The target is a bacterial DUF5615 domain-containing protein.

Target sequence: MSPKYLIDVNLPYYFSFWNNPEYIHQLDIERTAKDSDIWSYAQRGAMTIVTKDSDFSNRMLVSLPPPRVIHFRVGNITMKAFHSLVAGIWNEAIELSENYKLVVIFDDKIEAFN

Starting antibody Fv, numbered sequentially along each chain: VH: EVQLVQSGAEVKKPGESLKISCKGSGYDFRYYRIGWVRQMPGKGLEWMGDIFPDFGNAYYSEKFKVQVTISADKSISTAYLQWSSLKASDTAMYYCARPGGTGGKGLGYWGQGTLVTVSS VL: DIVMTQTPLSLSVTPGQPASISCRSSQSYDPGDGDTMVHWYLQKPGQSPQLLIYEISNRFEGVPDRFSGSGSGTDFTLKISRVEAEDVGVYYCMQDNPESYTFGQGTKVEIK

Backbone model:
């Protein structure tokens, strides 16, 4: 089964929402890869990059899918708070990502862009 | 069923090159790291490094990064560990291993081991 | 670099009795991201290692429920509630940091 989501190095590795075959973490691929190499890899695999870094979302705004991007734009929050946030919005985020090239998740809202 | 099958035992002399293999089956070889673990005679386990086959870049523990080369050929679902010049101190059992699942569930699947003996 | 120290290095157990193996890290396991994990392996005589416990306390598939794991910080423990003849071998803890893996030196378990 080919993975559908690529989790950026800045997001938790051990995390219940992305510890199944649909997900692959950057640490499993290459810890020190350049963002451009990760983008190209995700593009070849038609993946959605999940990230906390604006560099991927900024590139997505001026690009065509694949890849797609889900961007967590949240402040410094605890792992418990992050888990609670993801538990509340993950199904909606992945559904939106199927129809929008960029999905941005804030503390209190979710936005999608084409 | 996930299986890792390693190449057979090797008897070599110092200075010779060697490439041993680990063939994976029962899963999509491209998307799981496959790593190498050394066990010197009568000693414990040492992680040497690993590779993500679909990306192709190997990662090495500091101790081993200039001593061996880790590679993979995803078209035949095979990972390799190789030396350009063997030393007597390379005599050991070498295992390949794969995570138990996505998200780093430890080394859940192991090859049967390849015994490498380096002596004059 | 992280060192994993196991105690005891050797353990002789009467069949049916409990056994406990400790593993201590040279550094705290909360490196700021909360993702450092410890796993336990058994290497039976003449066999490859096999995963018993992953991520501190989860039994891998097929592992009997007499095996349990616990721990936090720098201290981790594997317990066997009732040792059986098939449990003989060398037990290893391993720290799983996203950057590297480090094995303990091993604990040999024998039946007396």
């Amino acid at each position: 089964m080919s993975p559908k989501y690529l989790i950026d190095v800045n997001l938790p590795y051990y995390f219940s929402f992305w510890n199944n075959p649909e997900y692959i973490h950057q640490l499993d691929i290459e810890r020190t890869a350049k963002d451009s190499d990760i983008w190209s890899y995700a593009q070849r695999g038609a993946m959605t990059i999940v990230t906390k870094d604006s560099d991927f979302s900024n590139r997505m705004l001026v690009s065509l899918p694949p890849p797609r991007v889900i961007h967590f734009r949240v402040g410094n929050i605890t792992m418990k708070a992050f888990h609670s946030l993801v538990a509340g919005i993950w199904n909606e985020a992945i559904e939106l990502s199927e129809n929008y090239k960029l999905v941005v998740i804030f503390d209190d809202k979710i936005e999608a862009f084409n | 069923e996930v299986q890792l099958v390693q190449s057979g035992a090797e008897v070599k002399k110092p200075g010779e090159s060697l490439k041993i293999s680990c063939k994976g089956s029962g899963y999509d070889f491209r998307y799981y790291r496959i790593g190498w673990v050394r066990q010197m005679p009568g000693k414990g386990l040492e992680w040497m490094g690993d590779i993500f086959p679909d990306f192709g870049n190997a990662y090495y523990s500091e101790k081993f990064k200039v001593q061996v080369t880790i590679s993979a050929d995803k078209s035949i679902s095979t990972a390799y560990l190789q030396w350009s010049s063997l030393k007597a101190s390379d005599t050991a059992m070498y295992y390949c291993a794969r995570p138990g699942g996505t998200g780093g569930k430890g080394l859940g699947y192991w090859g049967q081991g390849t015994l490498v003996t380096v002596s004059s | 670099d992280i060192v994993m120290t196991q105690t005891p290095l050797s353990l002789s157990v009467t069949p049916g009795q409990p056994a406990s193996i400790s593993c201590r890290s040279s550094q705290s396991y909360d490196p700021g991201d909360g993702d450092t994990m410890v796993h336990w392996y058994l290497q039976k005589p003449g066999q490859s290692p096999q995963l018993l416990i992953y991520e501190i306390s989860n039994r891998f598939e097929g592992v009997p429920d007499r095996f349990s794991g616990s721990g936090s910080g720098t201290d981790f423990t594997l317990k066997i509630s009732r040792v059986e003849a098939e449990d003989v071998g060398v037990y290893y803890c391993m720290q799983d940091n996203p950057e590297s893996y480090t094995f303990g030196q091993g604990t040999k378990v024998e039946i007396k």

Every structure and effect here is a model's prediction, with nothing measured in a lab.

## Mutant 1

What does heavy Y31D + F55M + T102S do to the starting design?

Predicted affinity decreases, so the start remains the incumbent. Heavy D31 loses the tyrosine's packing against target S2 and P3, heavy M55 keeps target I29 and Y41 but not E30, and heavy S102 drops hydrogen bonds to the target's N19 and N20 backbone. Contacts gained elsewhere apparently fail to compensate.

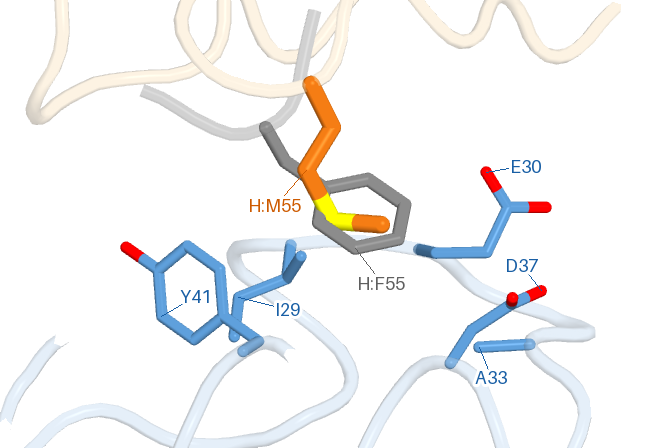
Heavy F55M, with the old side chain gray, the new one orange, and target I29, E30 and Y41 blue. The close-ups each come from a single predicted structure, whose polar contacts are dashed; a bond that most other predictions lack is treated as absent in the text.

## Mutant 2

How does heavy F52W + N57S + G104Y fare?

It is far less likely to bind, by the model, which cannot place it reliably. In the incumbent, heavy F52 rests against target I24, D28 and I29, heavy N57 grazes target E30, and the heavy G104 backbone hydrogen-bonds to target Y13. The bulky new rings may not fit.

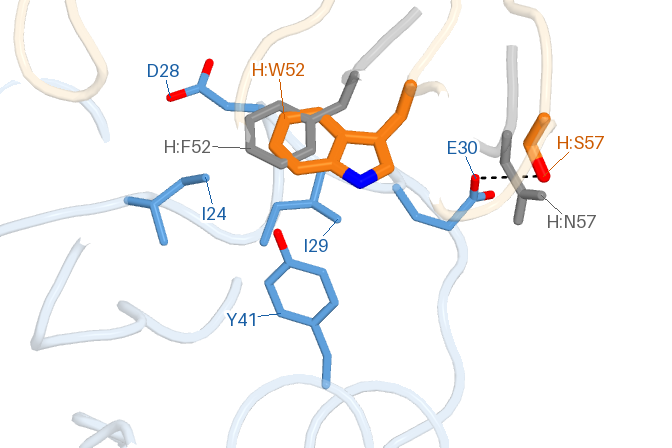
Heavy F52W + N57S beside target I24, D28, I29 and E30.

## Mutant 3

What follows from heavy R33L + D54M + N57Y?

Predicted affinity is much lower, and the binding geometry becomes uncertain. Leucine and methionine cannot reproduce the hydrogen bonds from heavy R33 to the target D28 backbone and from heavy D54 to target Y41. That is a plausible cause, though the tyrosine near target E30 could also contribute.

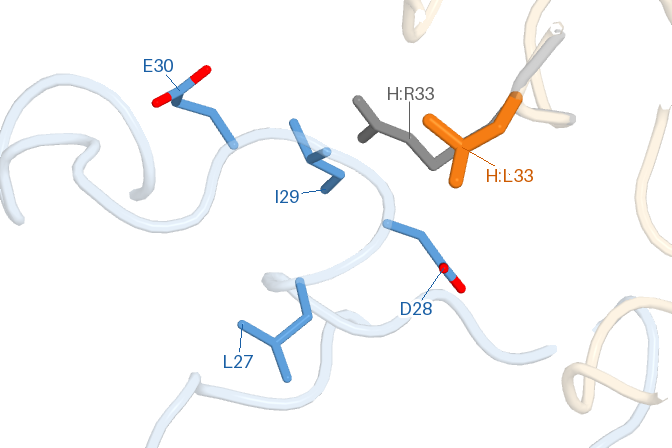
Heavy R33L, overlaid on the incumbent's pose, near target L27, D28 and I29.

## Mutant 4

Does light G32D help or hurt?

Predicted affinity increases, and this mutant becomes the incumbent. The glycine in CDR-L1 has no stable partner, whereas aspartate lies against target T78 and hydrogen-bonds to the M79 backbone. The light G34 backbone also pairs with that of target Y13 and Y14, and light H39 bonds to target Y14. Anchoring this loop seems to outweigh heavy F52 leaving target I24.

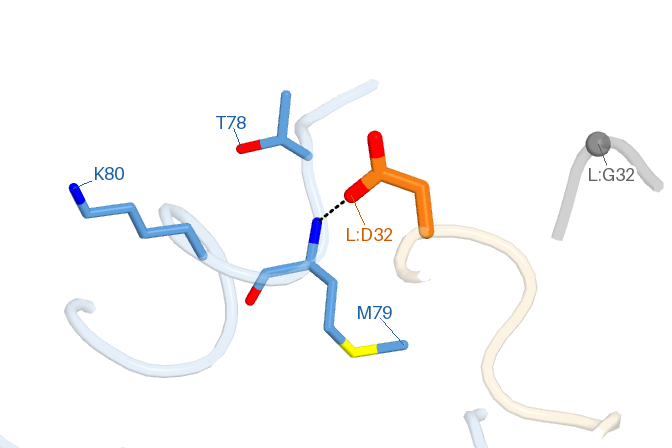
Light G32D near target T78, M79 and K80, with the old binder overlaid on the new pose.

## Mutant 5

What is the effect of heavy Y59W + light D96S + light P98Q?

It is expected to be a much weaker binder, and no dependable complex emerges. In the incumbent, heavy Y59 hydrogen-bonds to target E30 and T32, and light D96 to target Y14. Light P98 touches target L27 while its backbone bonds to target R31. Disturbing any of these could explain the result.

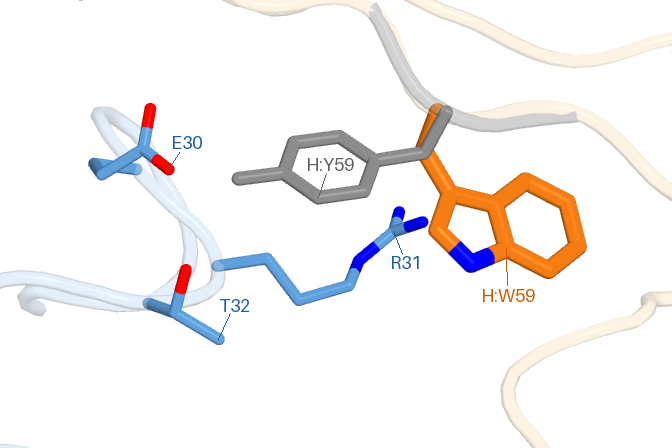
Heavy Y59W, overlaid on the incumbent's pose, with target E30, R31 and T32.

## Mutant 6

How does heavy R33Y + light P98Q compare with the incumbent?

Predicted affinity decreases sharply, leaving no trustworthy pose. Tyrosine removes the positive charge of heavy R33 from beside target R31, which might look helpful. However, glutamine replaces the rigid proline that meets target L27 and R31, perhaps loosening CDR-L3. Either mutation could be responsible.

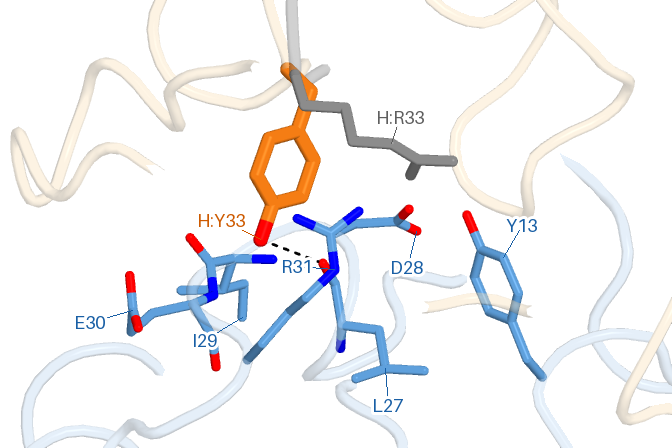
Heavy R33Y among target Y13, D28 and R31.

## Mutant 7

What happens with heavy F52N + heavy G103V + light D96S?

The combination is predicted to be strongly deleterious, and its placement is unresolved. It removes the heavy F52 ring from target residues D28 through R31 and shortens the light-chain partner of target Y14. Valine may also strain the heavy G103 backbone, which bonds to target D28 in the incumbent.

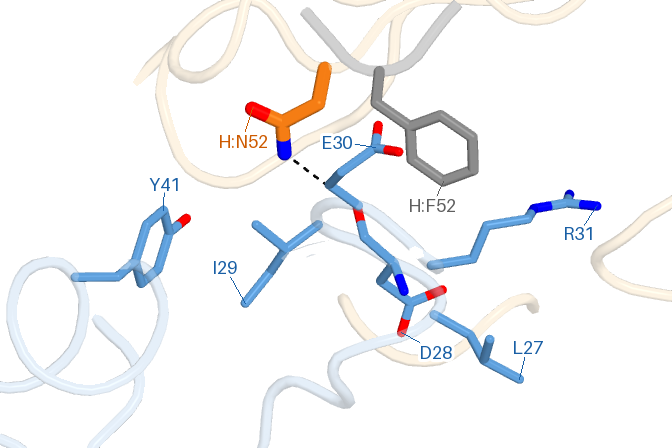
Heavy F52N facing target D28, I29, E30 and R31.

## Mutant 8

Where does heavy N57L + light N97T + light E99R stand?

Predicted affinity is higher, and all three mutations carry forward. Light E99 only brushes target R31, while the arginine hydrogen-bonds to the target D28 and I29 backbone. Heavy L57 gives up a hydrogen bond to target E30, and light position 97 has no steady contact either way. A salt bridge forms between heavy R33 and target D28 as another breaks between heavy D50 and target R31. No single mutation can take the credit.

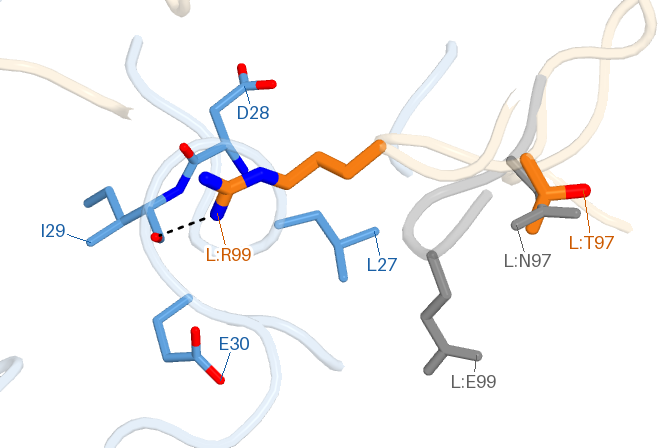
Light E99R + N97T near target D28 and I29, with the old binder overlaid on the new pose.

## Mutant 9

What does heavy T102L change?

Predicted affinity is lower. Threonine in CDR-H3 sits against target N19 and N20, whereas leucine meets target P21 instead. A small polar side chain probably suits this pair of loop asparagines better than a larger hydrophobic one.

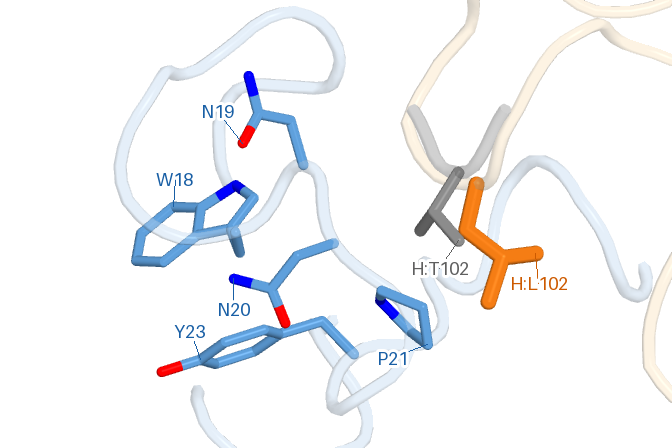
Heavy T102L next to target N19, N20 and P21.

## Mutant 10

Does heavy R33F + light G34L raise or lower predicted affinity?

Predicted affinity decreases. Heavy F33 loses the arginine's salt bridge with target D28 and hydrogen bond to target Y13. Light L34 reaches target M79 but forfeits the backbone pairing with target Y13 and Y14, and light D32 loses its bond to target M79. The added packing seems a poor trade for these polar links.

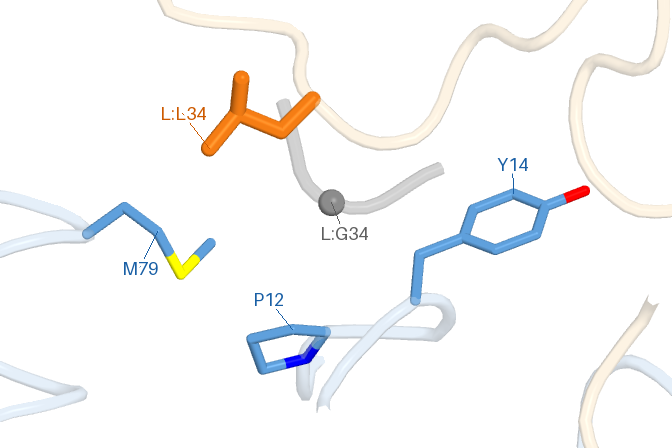
Light G34L with target P12, Y14 and M79.

## Mutant 11

How does heavy D54I perform on its own?

By the model, it is much less likely to bind, and no convincing pose is found. Aspartate touches and hydrogen-bonds to Y41 on a target helix, and isoleucine's side chain cannot make that bond. This lone mutation suggests that the polar contact matters greatly.

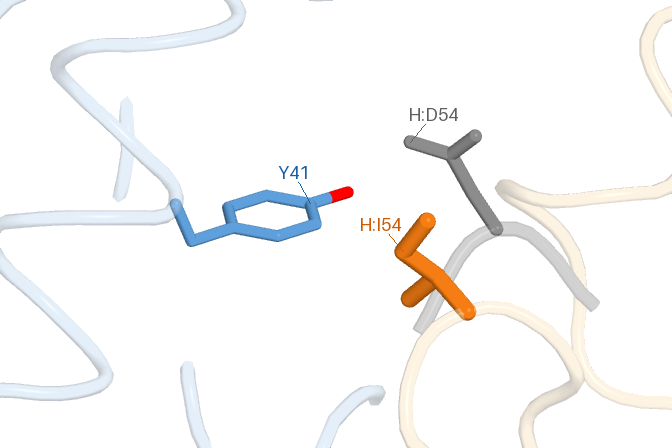
Heavy D54I opposite target Y41.

## Mutant 12

What comes of light M37W + D96M?

Predicted affinity is far lower. Light W37 keeps the packing against target Y14 and adds a hydrogen bond, but light M96 loses the aspartate's bond and hardly reaches that tyrosine. Heavy R33 also releases target Y13. The new bond may be a poor substitute, or the larger ring may shift the fit.

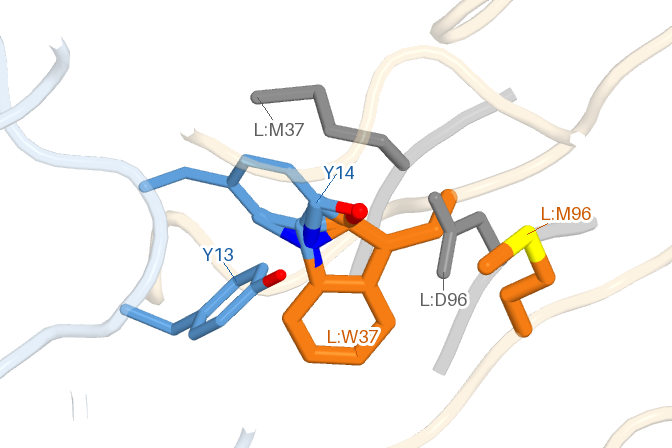
Light M37W + D96M around target Y13 and Y14.

## Mutant 13

What about light D96S + R99E?

The pair is predicted to be highly deleterious. Light S96 still hydrogen-bonds to target Y14, while light E99 loses the arginine's bonds to the target D28 and I29 backbone. Heavy R33 and light P98 both let go of target Y13. Neutral serine may hold the tyrosine less well than aspartate does, but the contacts cannot assign the blame.

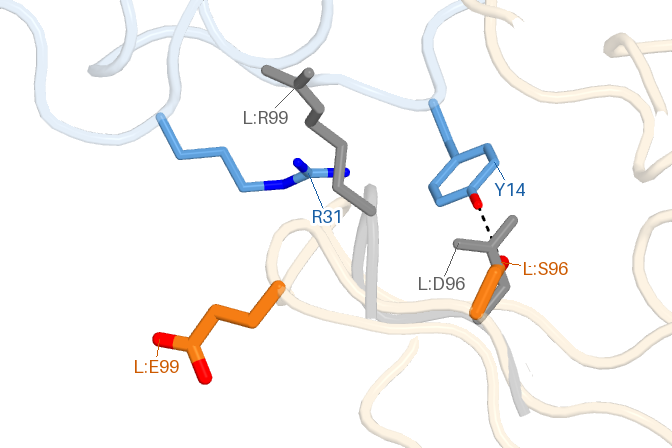
Light D96S + R99E near target Y14 and R31, with the old binder overlaid on the new pose.

## Mutant 14

How does heavy F55I + light R99E turn out?

It is expected to be a stronger binder and becomes the incumbent. Heavy I55 keeps target Y41 but leaves I29, and light E99 again gives up the arginine's bonds. Heavy D28 gains a hydrogen bond to the target M1 backbone, and heavy R33 trades its salt bridge with target D28 for a bond to that residue's backbone.

These contacts do not clearly explain the gain. Still, light R99E is tolerated here, which casts suspicion on light D96S in mutant 13.

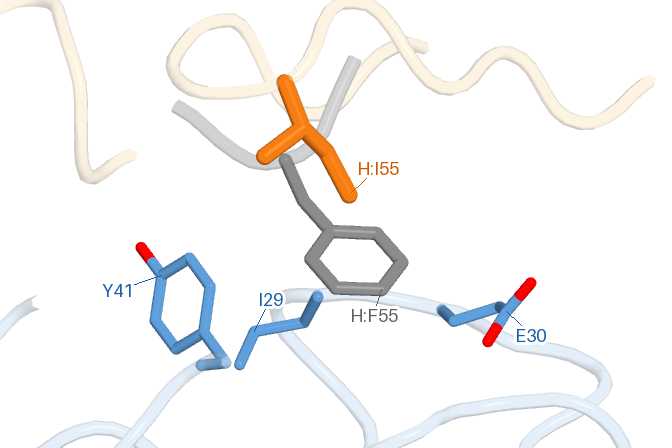
Heavy F55I alongside target I29, E30 and Y41.

## Mutant 15

What results from heavy Y31F + D54T + Y59T?

Predicted affinity decreases steeply, and the model settles on no reliable arrangement. Heavy F31 lacks the hydroxyl that likely bonds to target S2. The threonines replace heavy D54, which bonds to target Y41, and the heavy Y59 ring lying against target R31 and T32. Mutant 11 makes heavy D54T a suspect, though all three may contribute.

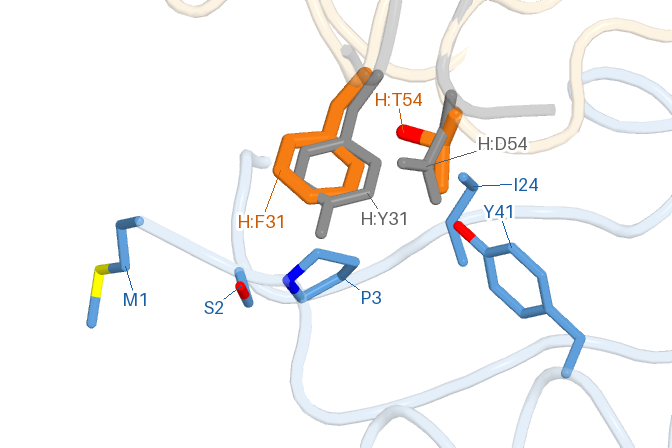
Heavy Y31F + D54T with target S2, P3, I24 and Y41.

## Mutant 16

What does heavy R30S do?

It is expected to be a weaker binder, so the incumbent stays. The arginine only skims target S2, and serine makes no lasting contact. So small a difference in contacts does not explain the loss.

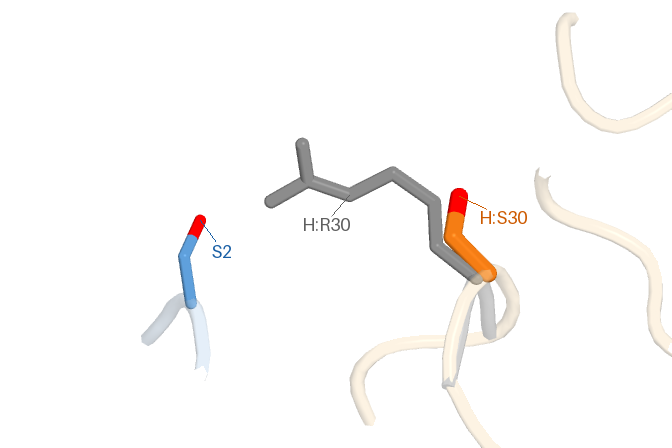
Heavy R30S near target S2.

## What this target wants

The best design is mutant 14, whose predicted affinity is far higher than the start's. It carries heavy F55I + N57L and light G32D + N97T, with light position 99 back at glutamate.

Final sequence: VH: EVQLVQSGAEVKKPGESLKISCKGSGYDFRYYRIGWVRQMPGKGLEWMGDIFPDIGLAYYSEKFKVQVTISADKSISTAYLQWSSLKASDTAMYYCARPGGTGGKGLGYWGQGTLVTVSS VL: DIVMTQTPLSLSVTPGQPASISCRSSQSYDPDDGDTMVHWYLQKPGQSPQLLIYEISNRFEGVPDRFSGSGSGTDFTLKISRVEAEDVGVYYCMQDTPESYTFGQGTKVEIK

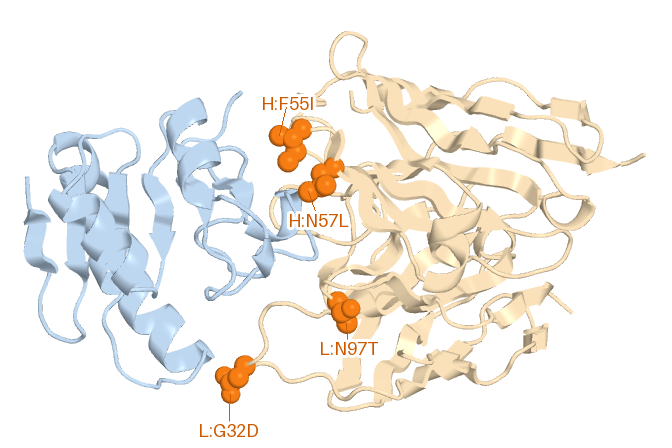
The final complex, with the target pale blue, the binder pale orange, and side chains that differ from the start as orange spheres.

In the light chain, the predictions favor aspartate at 32 to reach the target M79 backbone, the only gain traced to a single mutation. Around target Y13 and Y14, they favor light G34 for backbone pairing, M37 for packing, and H39 and D96 for hydrogen bonds. Light P98 is best kept against target L27 and R31, while light 99 accepts glutamate or arginine, depending on the accompanying mutations.

In the heavy chain, they favor D54 as a hydrogen-bond partner for target Y41, with hydrophobic heavy I55 beside it, and small, polar heavy T102 against target N19 and N20. Heavy R33 engages target D28, and heavy D50 pairs with target R31. Aromatic heavy Y31, F52 and Y59 cover the target's N terminus and its stretch from I24 to T32.

The clearest things to avoid are heavy D54I, T102L and R30S, each predicted to be deleterious alone. Every mutant that replaces heavy Y31, R33, F52 or Y59, or light D96 or P98, also has lower predicted affinity, though that evidence comes only from combined mutations.